# Designing a nanobody against vesicle-associated membrane protein 714

How does a binder cover a surface where oily side chains lie beside charged ones? This site on vesicle-associated membrane protein 714, from rosids, offers strands bearing cysteine, isoleucine, histidine and arginine, along with a helical phenylalanine and a loop aspartate. A partner has to bury the nonpolar groups while leaving the polar ones access to water or hydrogen bonds.

Target sequence: MAILYALVARGTVVLSEFSAVSGNTGAVARRILEKLPAEADSRLCFSQDRYIFHILRADGLAFLCMANDTFGSL

Starting nanobody: QVQLQESGGGLVEAGGSLRLSCLGSGLSTESFREGWFRQAPGKEREFVASIFQHDGGQNYADSVKGRFTISRDNAKNTVYLQMSSLKPEDTAVYYCAGQDFSFDIVWGQGTQVTVSS

Here is the predicted structure of the unmutated complex.
């Protein structure tokens, strides 16, 4: 599964990011980051708009990956 | 590491029902999505159903909507596929799949379902 976008943030401040595609993936990812619940350590994965998001929160940081959701084509 | 074992397959008459089970050590903690796939002889494997751990959200192939239900029991590390109104076209080997947080797919060995007319 190819990663389209990834970021590392502290709170809502993005410290580093990577985009493999042009478009609005970073804007989508930042909106997801803003909606996350309180900053307890956690791992969350869900699908939205044919993308799959993987979010890890640990040690005051958030790591977010975004990819096309290809599960149904397996 | 998740390891999957399907059970519950067998021979059933058209119109009948069958429940498949997928038991996976670590399934409830290491997998964010489970699914069922099937492969009939001479055909490509196709998606049947999936379920997300975080909210229980379910997805189904059009060919099984209204007849099949996916569910999970986290205490038992088990995912189920309840199949109803079975048709000869549902005959296939059914595979359980789990997707871990690295997005890797783990497959079961498969269980045969045969629907006789």
């Amino acid at each position: 599964m190819a990663i389209l976008y990834a970021l590392v943030a502290r709170g809502t401040v993005v410290l580093s990011e990577f985009s493999a595609v042009s478009g609005n993936t970073g804007a989508v990812a930042r909106r997801i980051l803003e909606k996350l619940p309180a900053e307890a350590d956690s791992r969350l994965c869900f699908s939205q708009d044919r993308y799959i998001f993987h979010i890890l929160r640990a040690d005051g940081l958030a790591f977010l990956c975004m990819a096309n959701d290809t599960f149904g084509s397996l | 590491q998740v390891q999957l074992q399907e059970s519950g397959g067998g021979l059933v008459e058209a119109g009948g029902s069958l429940r498949l089970s997928c038991l996976g050590s670590g399934l409830s903690t290491e997998s964010f999505r489970e699914g069922w796939f099937r492969q009939a002889p001479g055909k490509e494997r196709e998606f049947v159903a999936s379920i997300f751990q975080h909210d229980g959200g379910q997805n189904y192939a059009d060919s099984v909507k209204g007849r099949f239900t996916i569910s999970r029991d986290n205490a038992k590390n088990t995912v189920y596929l309840q199949m109803s109104s079975l048709k000869p076209e549902d005959t296939a080997v059914y595979y359980c799949a789990g997707q871990d947080f690295s997005f890797d797919i783990v497959w079961g060995q498969g269980t045969q379902v045969t629907v006789s007319s």

None of these binders was made or assayed, and all structures and binding effects are computed. Numbering is sequential along each chain rather than by an antibody scheme. Mutations are always in the binder, and each variant is compared with the working design, the best so far.

## 1. F32V

What happens when F32V shrinks an aromatic residue in CDR1?

The mutation is predicted to be neutral and is not kept. F32 lies against target C45 and I52, whereas valine reaches only C45. Elsewhere, binder F103 gains target A67, binder F101 loses C45, and binder R45 loses its hydrogen bond to the target L74 backbone. A smaller nonpolar group seems sufficient at position 32.

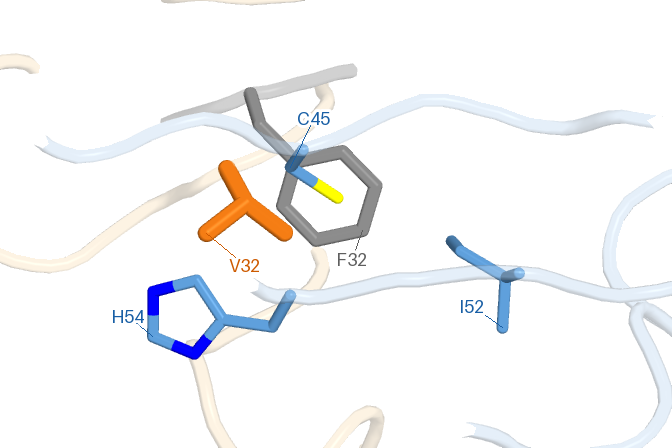
F32V beside target C45, I52 and H54, with the old side chain gray, the new one orange and target residues blue. Here and below, any dashes link polar atoms that lie close in one sampled model; the text follows the consensus of the predictions, so the two can differ.

## 2. F32V and F101W

How does F32V fare alongside F101W in CDR3?

This variant ranks worse and is dropped. F101 had touched target R43, C45 and H54, with a backbone hydrogen bond to that histidine, but the variant cannot be placed reliably. Since F32V alone is neutral, suspicion falls on tryptophan, whose larger ring may fit poorly here.

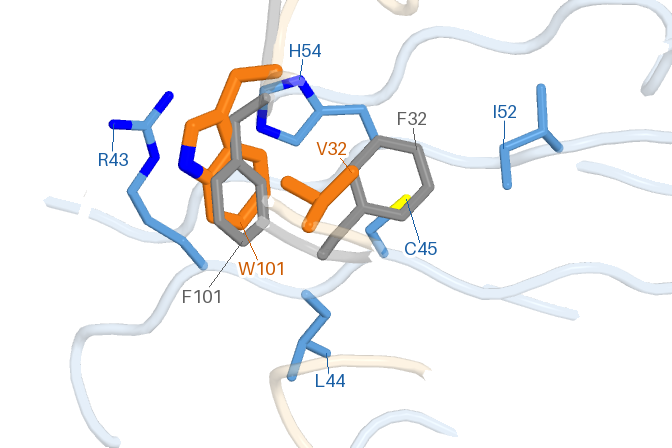
F101W and F32V with target R43, L44, C45, I52 and H54.

## 3. S50Y and F103L

What follows from S50Y in CDR2 with F103L in CDR3?

The result is a poorer predicted binder, so the working design stands. S50 had rested against target F71, and F103 against target M1, C45, I52 and H54. No dependable pose emerges. Tyrosine may crowd F71, or leucine may cover the strands less well than a ring.

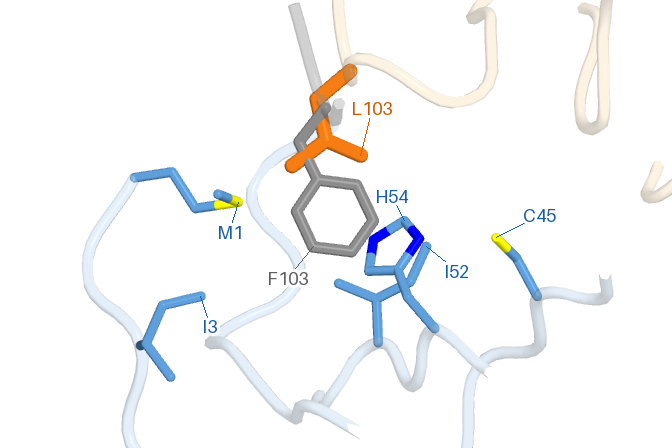
F103L with target M1, I3, C45, I52 and H54.

## 4. E30H, R33Q and F101M

Where do E30H and R33Q in CDR1, plus F101M, leave the design?

It scores far below the working design and is discarded. E30 had only grazed target R43, but R33 had formed a salt bridge with target D69 and leaned on F71. Glutamine lacks that charge, and methionine lacks the ring of F101. Either loss could matter, though the new pose is too uncertain to say.

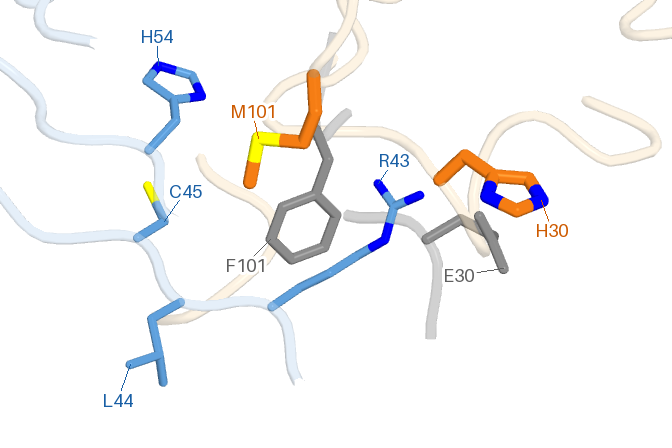
F101M and E30H near target R43, L44, C45 and H54.

## 5. S50T

Does the methyl group added by S50T make a difference?

The ranking is about the same, and serine stays. Both residues contact target F71, so there appears to be room for the methyl but little to gain from it.

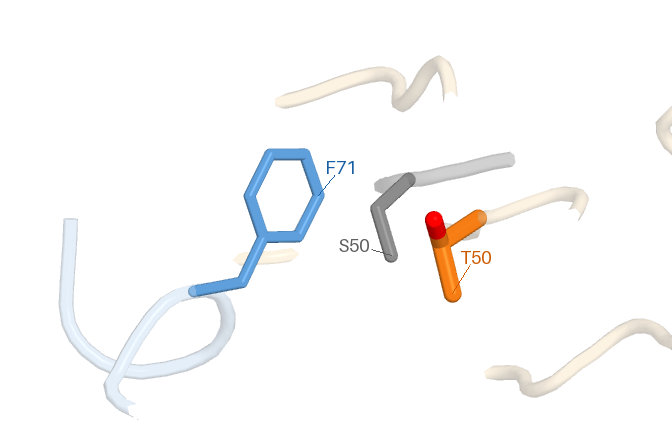
S50T next to target F71.

## 6. E30K

What does reversing a CDR1 charge with E30K do?

It is predicted to be neutral and is not adopted. Glutamate had just brushed target R43, and lysine makes no lasting contact. Its flexible chain may avoid repulsion by pointing into solvent.

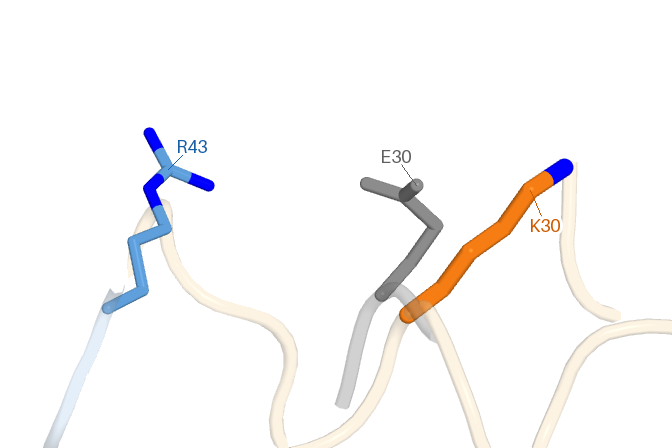
E30K and target R43.

## 7. F32E and F52Y

How does F32E combine with F52Y in CDR2?

The pair is predicted to be strongly deleterious and is rejected. Both phenylalanines had met target I52, with F32 also on target C45 and F52 on target F46 and S47. The variant has no reliable pose. Burying a carboxylate where valine is tolerated could be costly, as could burying the tyrosine hydroxyl.

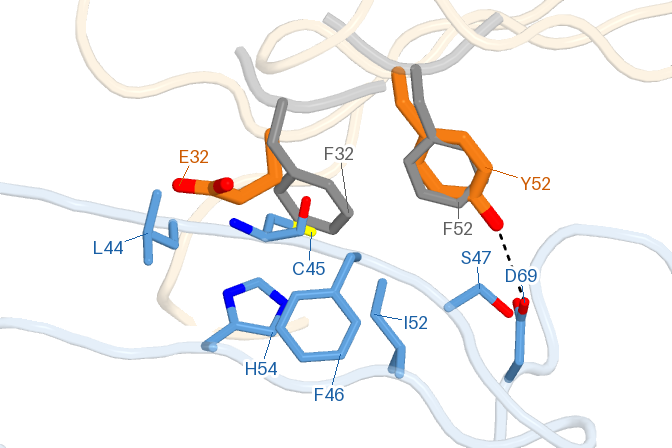
F52Y and F32E with target residues including C45, F46, S47 and I52.

## 8. F52N and I105L

What if F52N accompanies I105L in CDR3?

This variant ranks far worse and is set aside. Its placement is uncertain, but small, polar asparagine would plausibly cover target F46 and I52 poorly. Leucine looks the milder change, yet it could disturb the fit that I105 had against target F71 and L74.

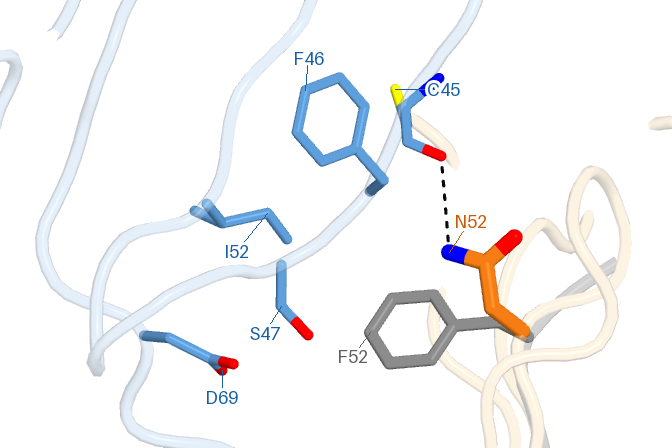
F52N with target C45, F46, S47, I52 and D69.

## 9. F52M and S102N

What comes of pairing F52M with S102N in CDR3?

The variant is a better predicted binder and becomes the working design. Methionine keeps target F46 and S47 while giving up I52, and neither residue at binder position 102 holds a target contact. A flexible nonpolar chain may settle more comfortably than the ring, or asparagine may influence the loop. The contacts alone do not explain the gain.

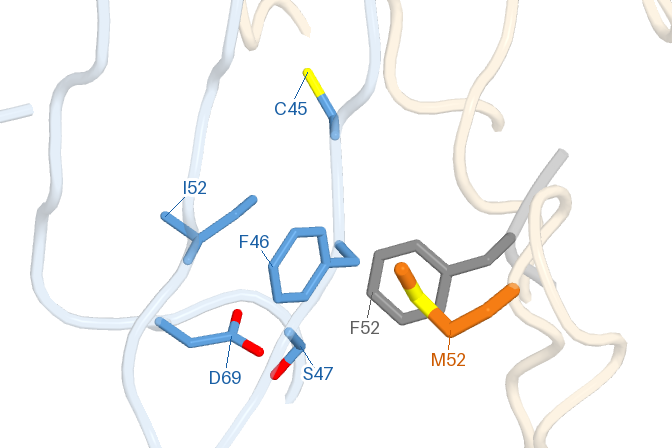
F52M with target C45, F46, S47, I52 and D69.

## 10. R33N, G35S and F101Y

How do R33N and G35S in CDR1 perform with F101Y?

Together they score far below the working design, and none is kept. No trustworthy pose results. Asparagine cannot reproduce the salt bridge from R33 to target D69, serine adds bulk where G35 had skimmed target F71, and tyrosine adds a hydroxyl to a ring that had met target R43 and C45. Any of these could contribute.

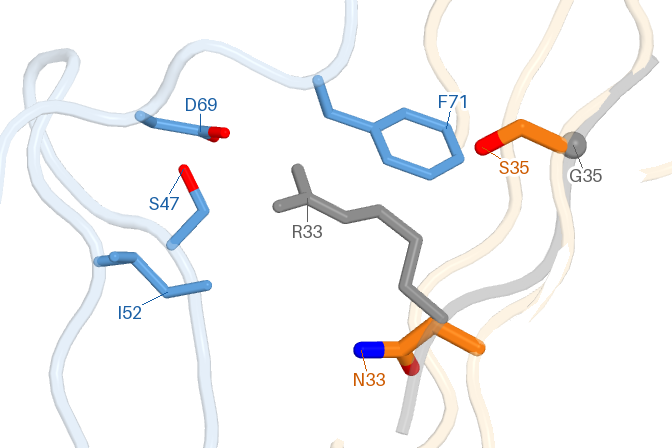
R33N and G35S, laid onto the earlier design's pose, with target S47, I52, D69 and F71.

## 11. M52W and Q99I

What is the effect of M52W with Q99I in CDR3?

This is a far poorer predicted binder, and it is dropped. M52 had lain against target F46 and S47, and Q99 against target F71, while the new arrangement is unresolved. A rigid indole or a branched isoleucine may be the wrong shape, however hydrophobic it is.

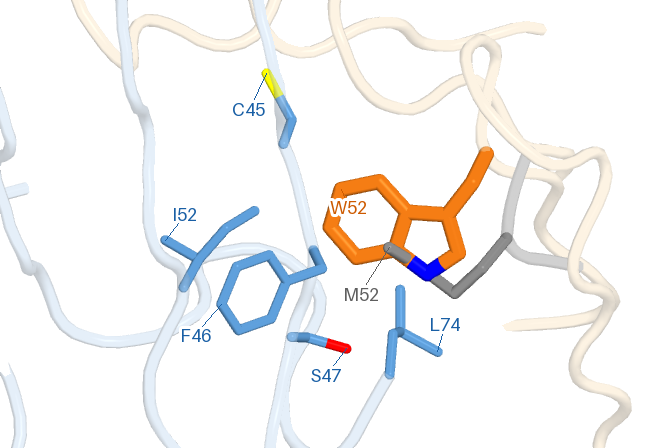
M52W with target C45, F46, S47, I52 and L74.

## 12. E34S and F101T

Where does E34S in CDR1 rank when joined by F101T?

The pair ranks worse and is not retained. Serine loses the glancing contact of E34 with target F71. Threonine keeps target C45 but loses R43 and the backbone hydrogen bond to target H54, and the backbone of binder T29 no longer bonds to R43. Thinner contact along these strands may explain the drop, though neither mutation is isolated.

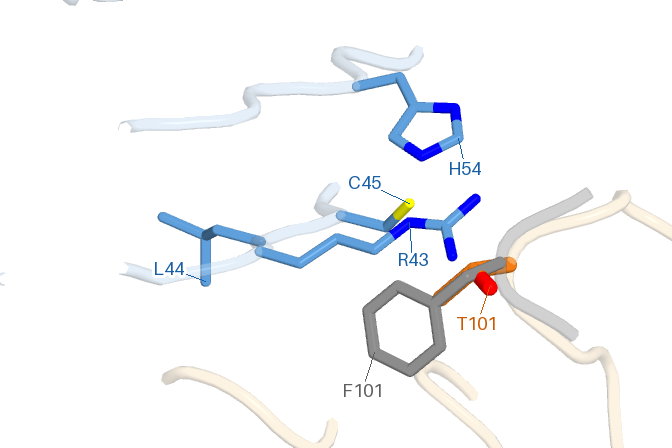
F101T with target R43, L44, C45 and H54.

## 13. F32V, Q53I and H54Y

What happens when F32V comes with Q53I and H54Y in CDR2?

The variant scores above the working design and replaces it. Binder H54 had touched target L44 and F46. Tyrosine instead spans target R43, L44, C45 and H54, hydrogen-bonding to that histidine. V32 keeps C45 and trades target I52 for target H54, while binder position 53 still has no steady contact.

The neighbours shift too. Binder F103 gains target I3 and a backbone-to-backbone hydrogen bond with target M1. Binder F101 leaves R43 and C45 to rest on target H54, and binder T29 loses its bond to R43. Tyrosine's longer reach may drive this rearrangement, but the credit belongs to the set.

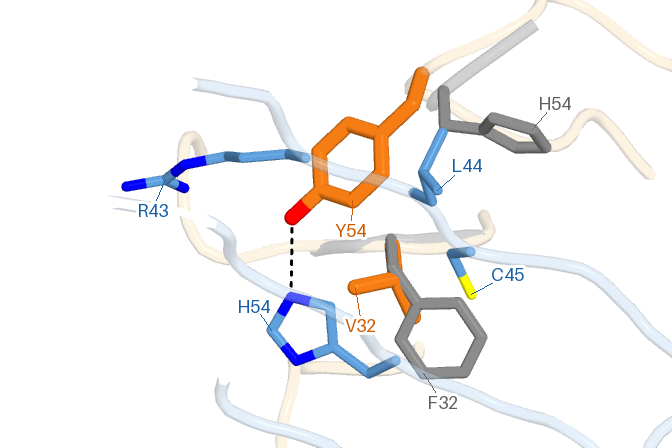
H54Y and F32V, with the old binder laid onto the new pose, beside target R43, L44, C45 and H54.

## 14. F101T

How does F101T behave alone in this background?

It is predicted to be beneficial and is carried forward. Both side chains contact target H54, so the contacts offer no direct explanation. With binder Y54 now covering target R43 and C45, the ring at 101 may be surplus bulk. The contrast with variant 12 could reflect this new setting or the absence of E34S.

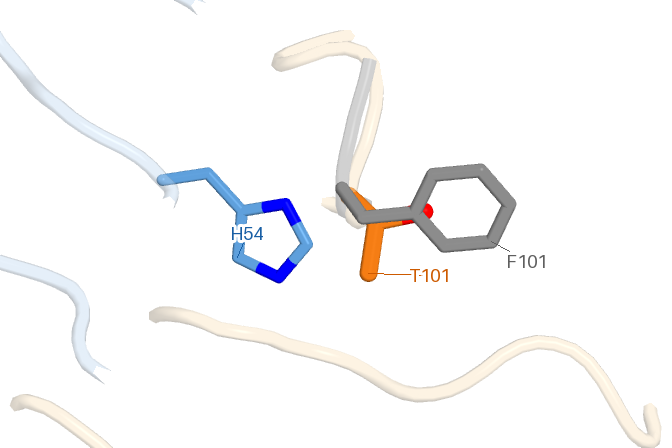
F101T beside target H54.

## 15. Y54D, T101Y and F103Y

What do Y54D, T101Y and F103Y do together?

They rank far worse, leaving the working design unchanged. Aspartate keeps target L44 and bonds to the C45 backbone, but loses R43 and target H54. Y101 reaches target R43, C45 and H54. Y103 hydrogen-bonds to target H54, yet loses target I3, F53, C65, M66 and A67, and both it and binder D104 lose their bonds to the target M1 backbone. The new contacts apparently cannot repay the lost burial.

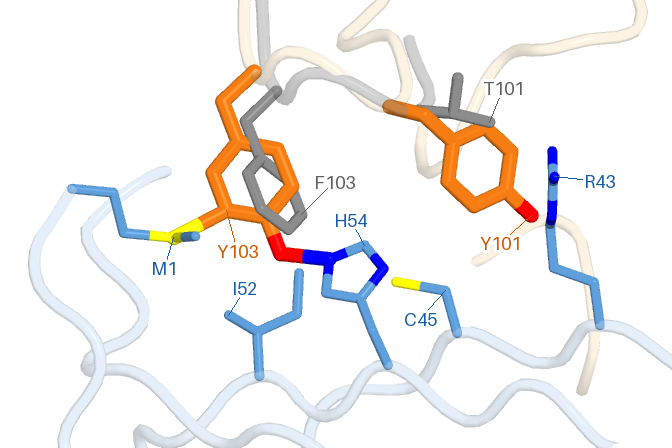
F103Y and T101Y, with the old binder laid onto the new pose, near target M1, R43, C45, I52 and H54.

## 16. T29S and E34M

How does the design respond to T29S and E34M in CDR1?

It scores about level, and neither mutation is taken up. T29 has no stable contact by now, and serine only brushes target R43. Glutamate and methionine at 34 both merely graze target F71. These positions seem peripheral in this pose.

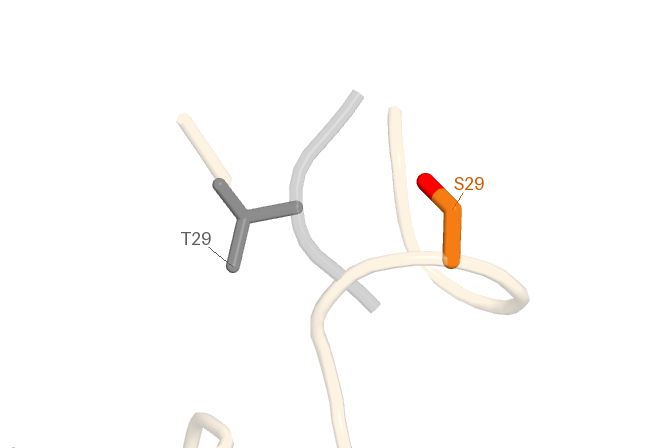
T29S, with the old binder laid onto the new pose and no target residue close enough to draw.

## 17. F103I

What results when F103I swaps a ring for a branched chain?

The mutation is predicted to be strongly deleterious, so phenylalanine stays. F103 sits among target M1, I3, I52, F53, H54, C65, M66 and A67, with its backbone bonded to that of M1. With isoleucine, no convincing pose is found. This lone change suggests that the pocket needs the ring's size and flatness as well as its hydrophobicity.

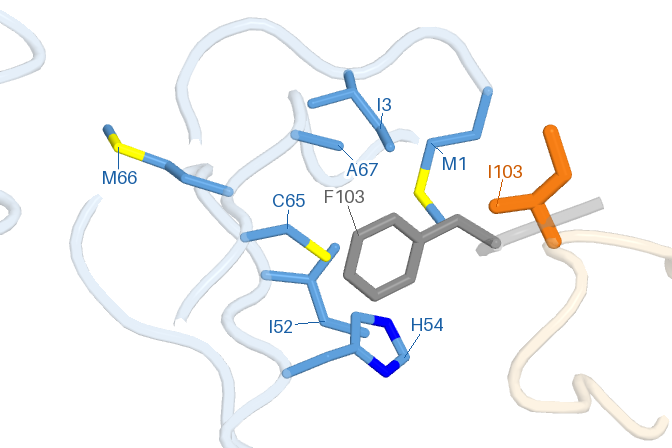
F103I with target M1, I3, I52, H54, C65, M66 and A67.

## 18. E30S

What does removing a charge with E30S do?

The variant ranks about the same and is not kept. E30 now forms a salt bridge with target R43, whereas serine has no persistent contact. The bridge may earn little more than it costs to draw both charges away from water.

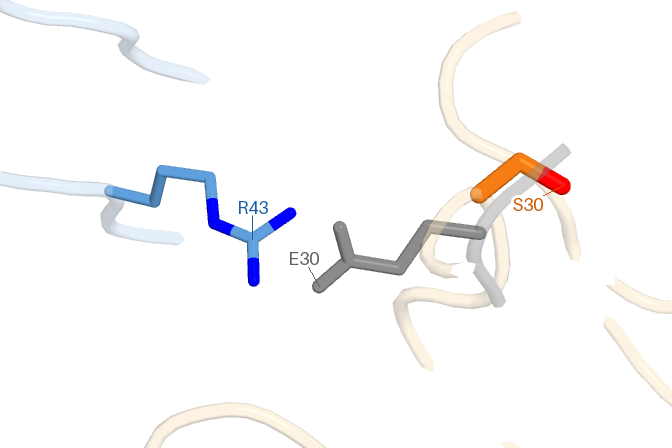
E30S and target R43.

## What this target wants

The best design is variant 14, a far better predicted binder than the start, with a confidently modelled interface. It carries F32V, F52M, Q53I, H54Y, F101T and S102N.

Final sequence: QVQLQESGGGLVEAGGSLRLSCLGSGLSTESVREGWFRQAPGKEREFVASIMIYDGGQNYADSVKGRFTISRDNAKNTVYLQMSSLKPEDTAVYYCAGQDTNFDIVWGQGTQVTVSS

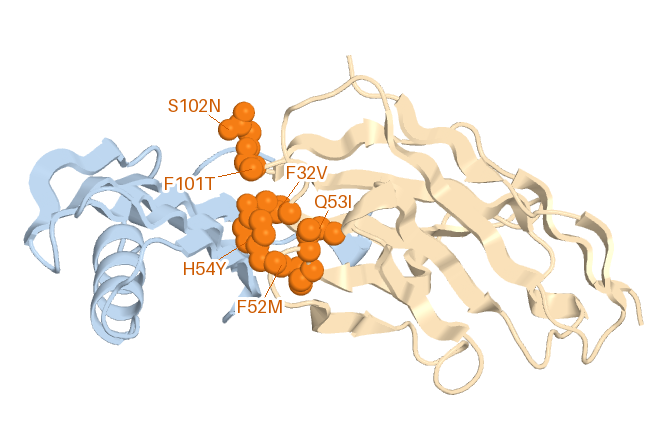
The final complex, with the target pale blue, the binder pale orange and side chains that differ from the start as orange spheres.

The predictions most clearly favor phenylalanine at binder position 103, filling the pocket between the target's N-terminus and strands. Along those strands they favor tyrosine at 54, flexible nonpolar methionine at 52 and a nonpolar residue at 32, although the gains came in combinations. In that setting, threonine is preferred to phenylalanine at 101.

Around target F71 and L74, the modelled interface uses binder F37, F47, S50, Q99, I105 and W107, with binder R33 pairing with target D69. Keeping this largely nonpolar cover and the arginine looks prudent, though the framework aromatics were never varied and R33 changed only alongside other mutations. Binder positions 29, 30 and 34 appear more tolerant.

The predictions argue against replacing F103. Less certainly, because the mutations came in groups, they disfavor acids at 32 or 54, tryptophan at 52 or 101, asparagine or tyrosine at 52, and a large ring at 50.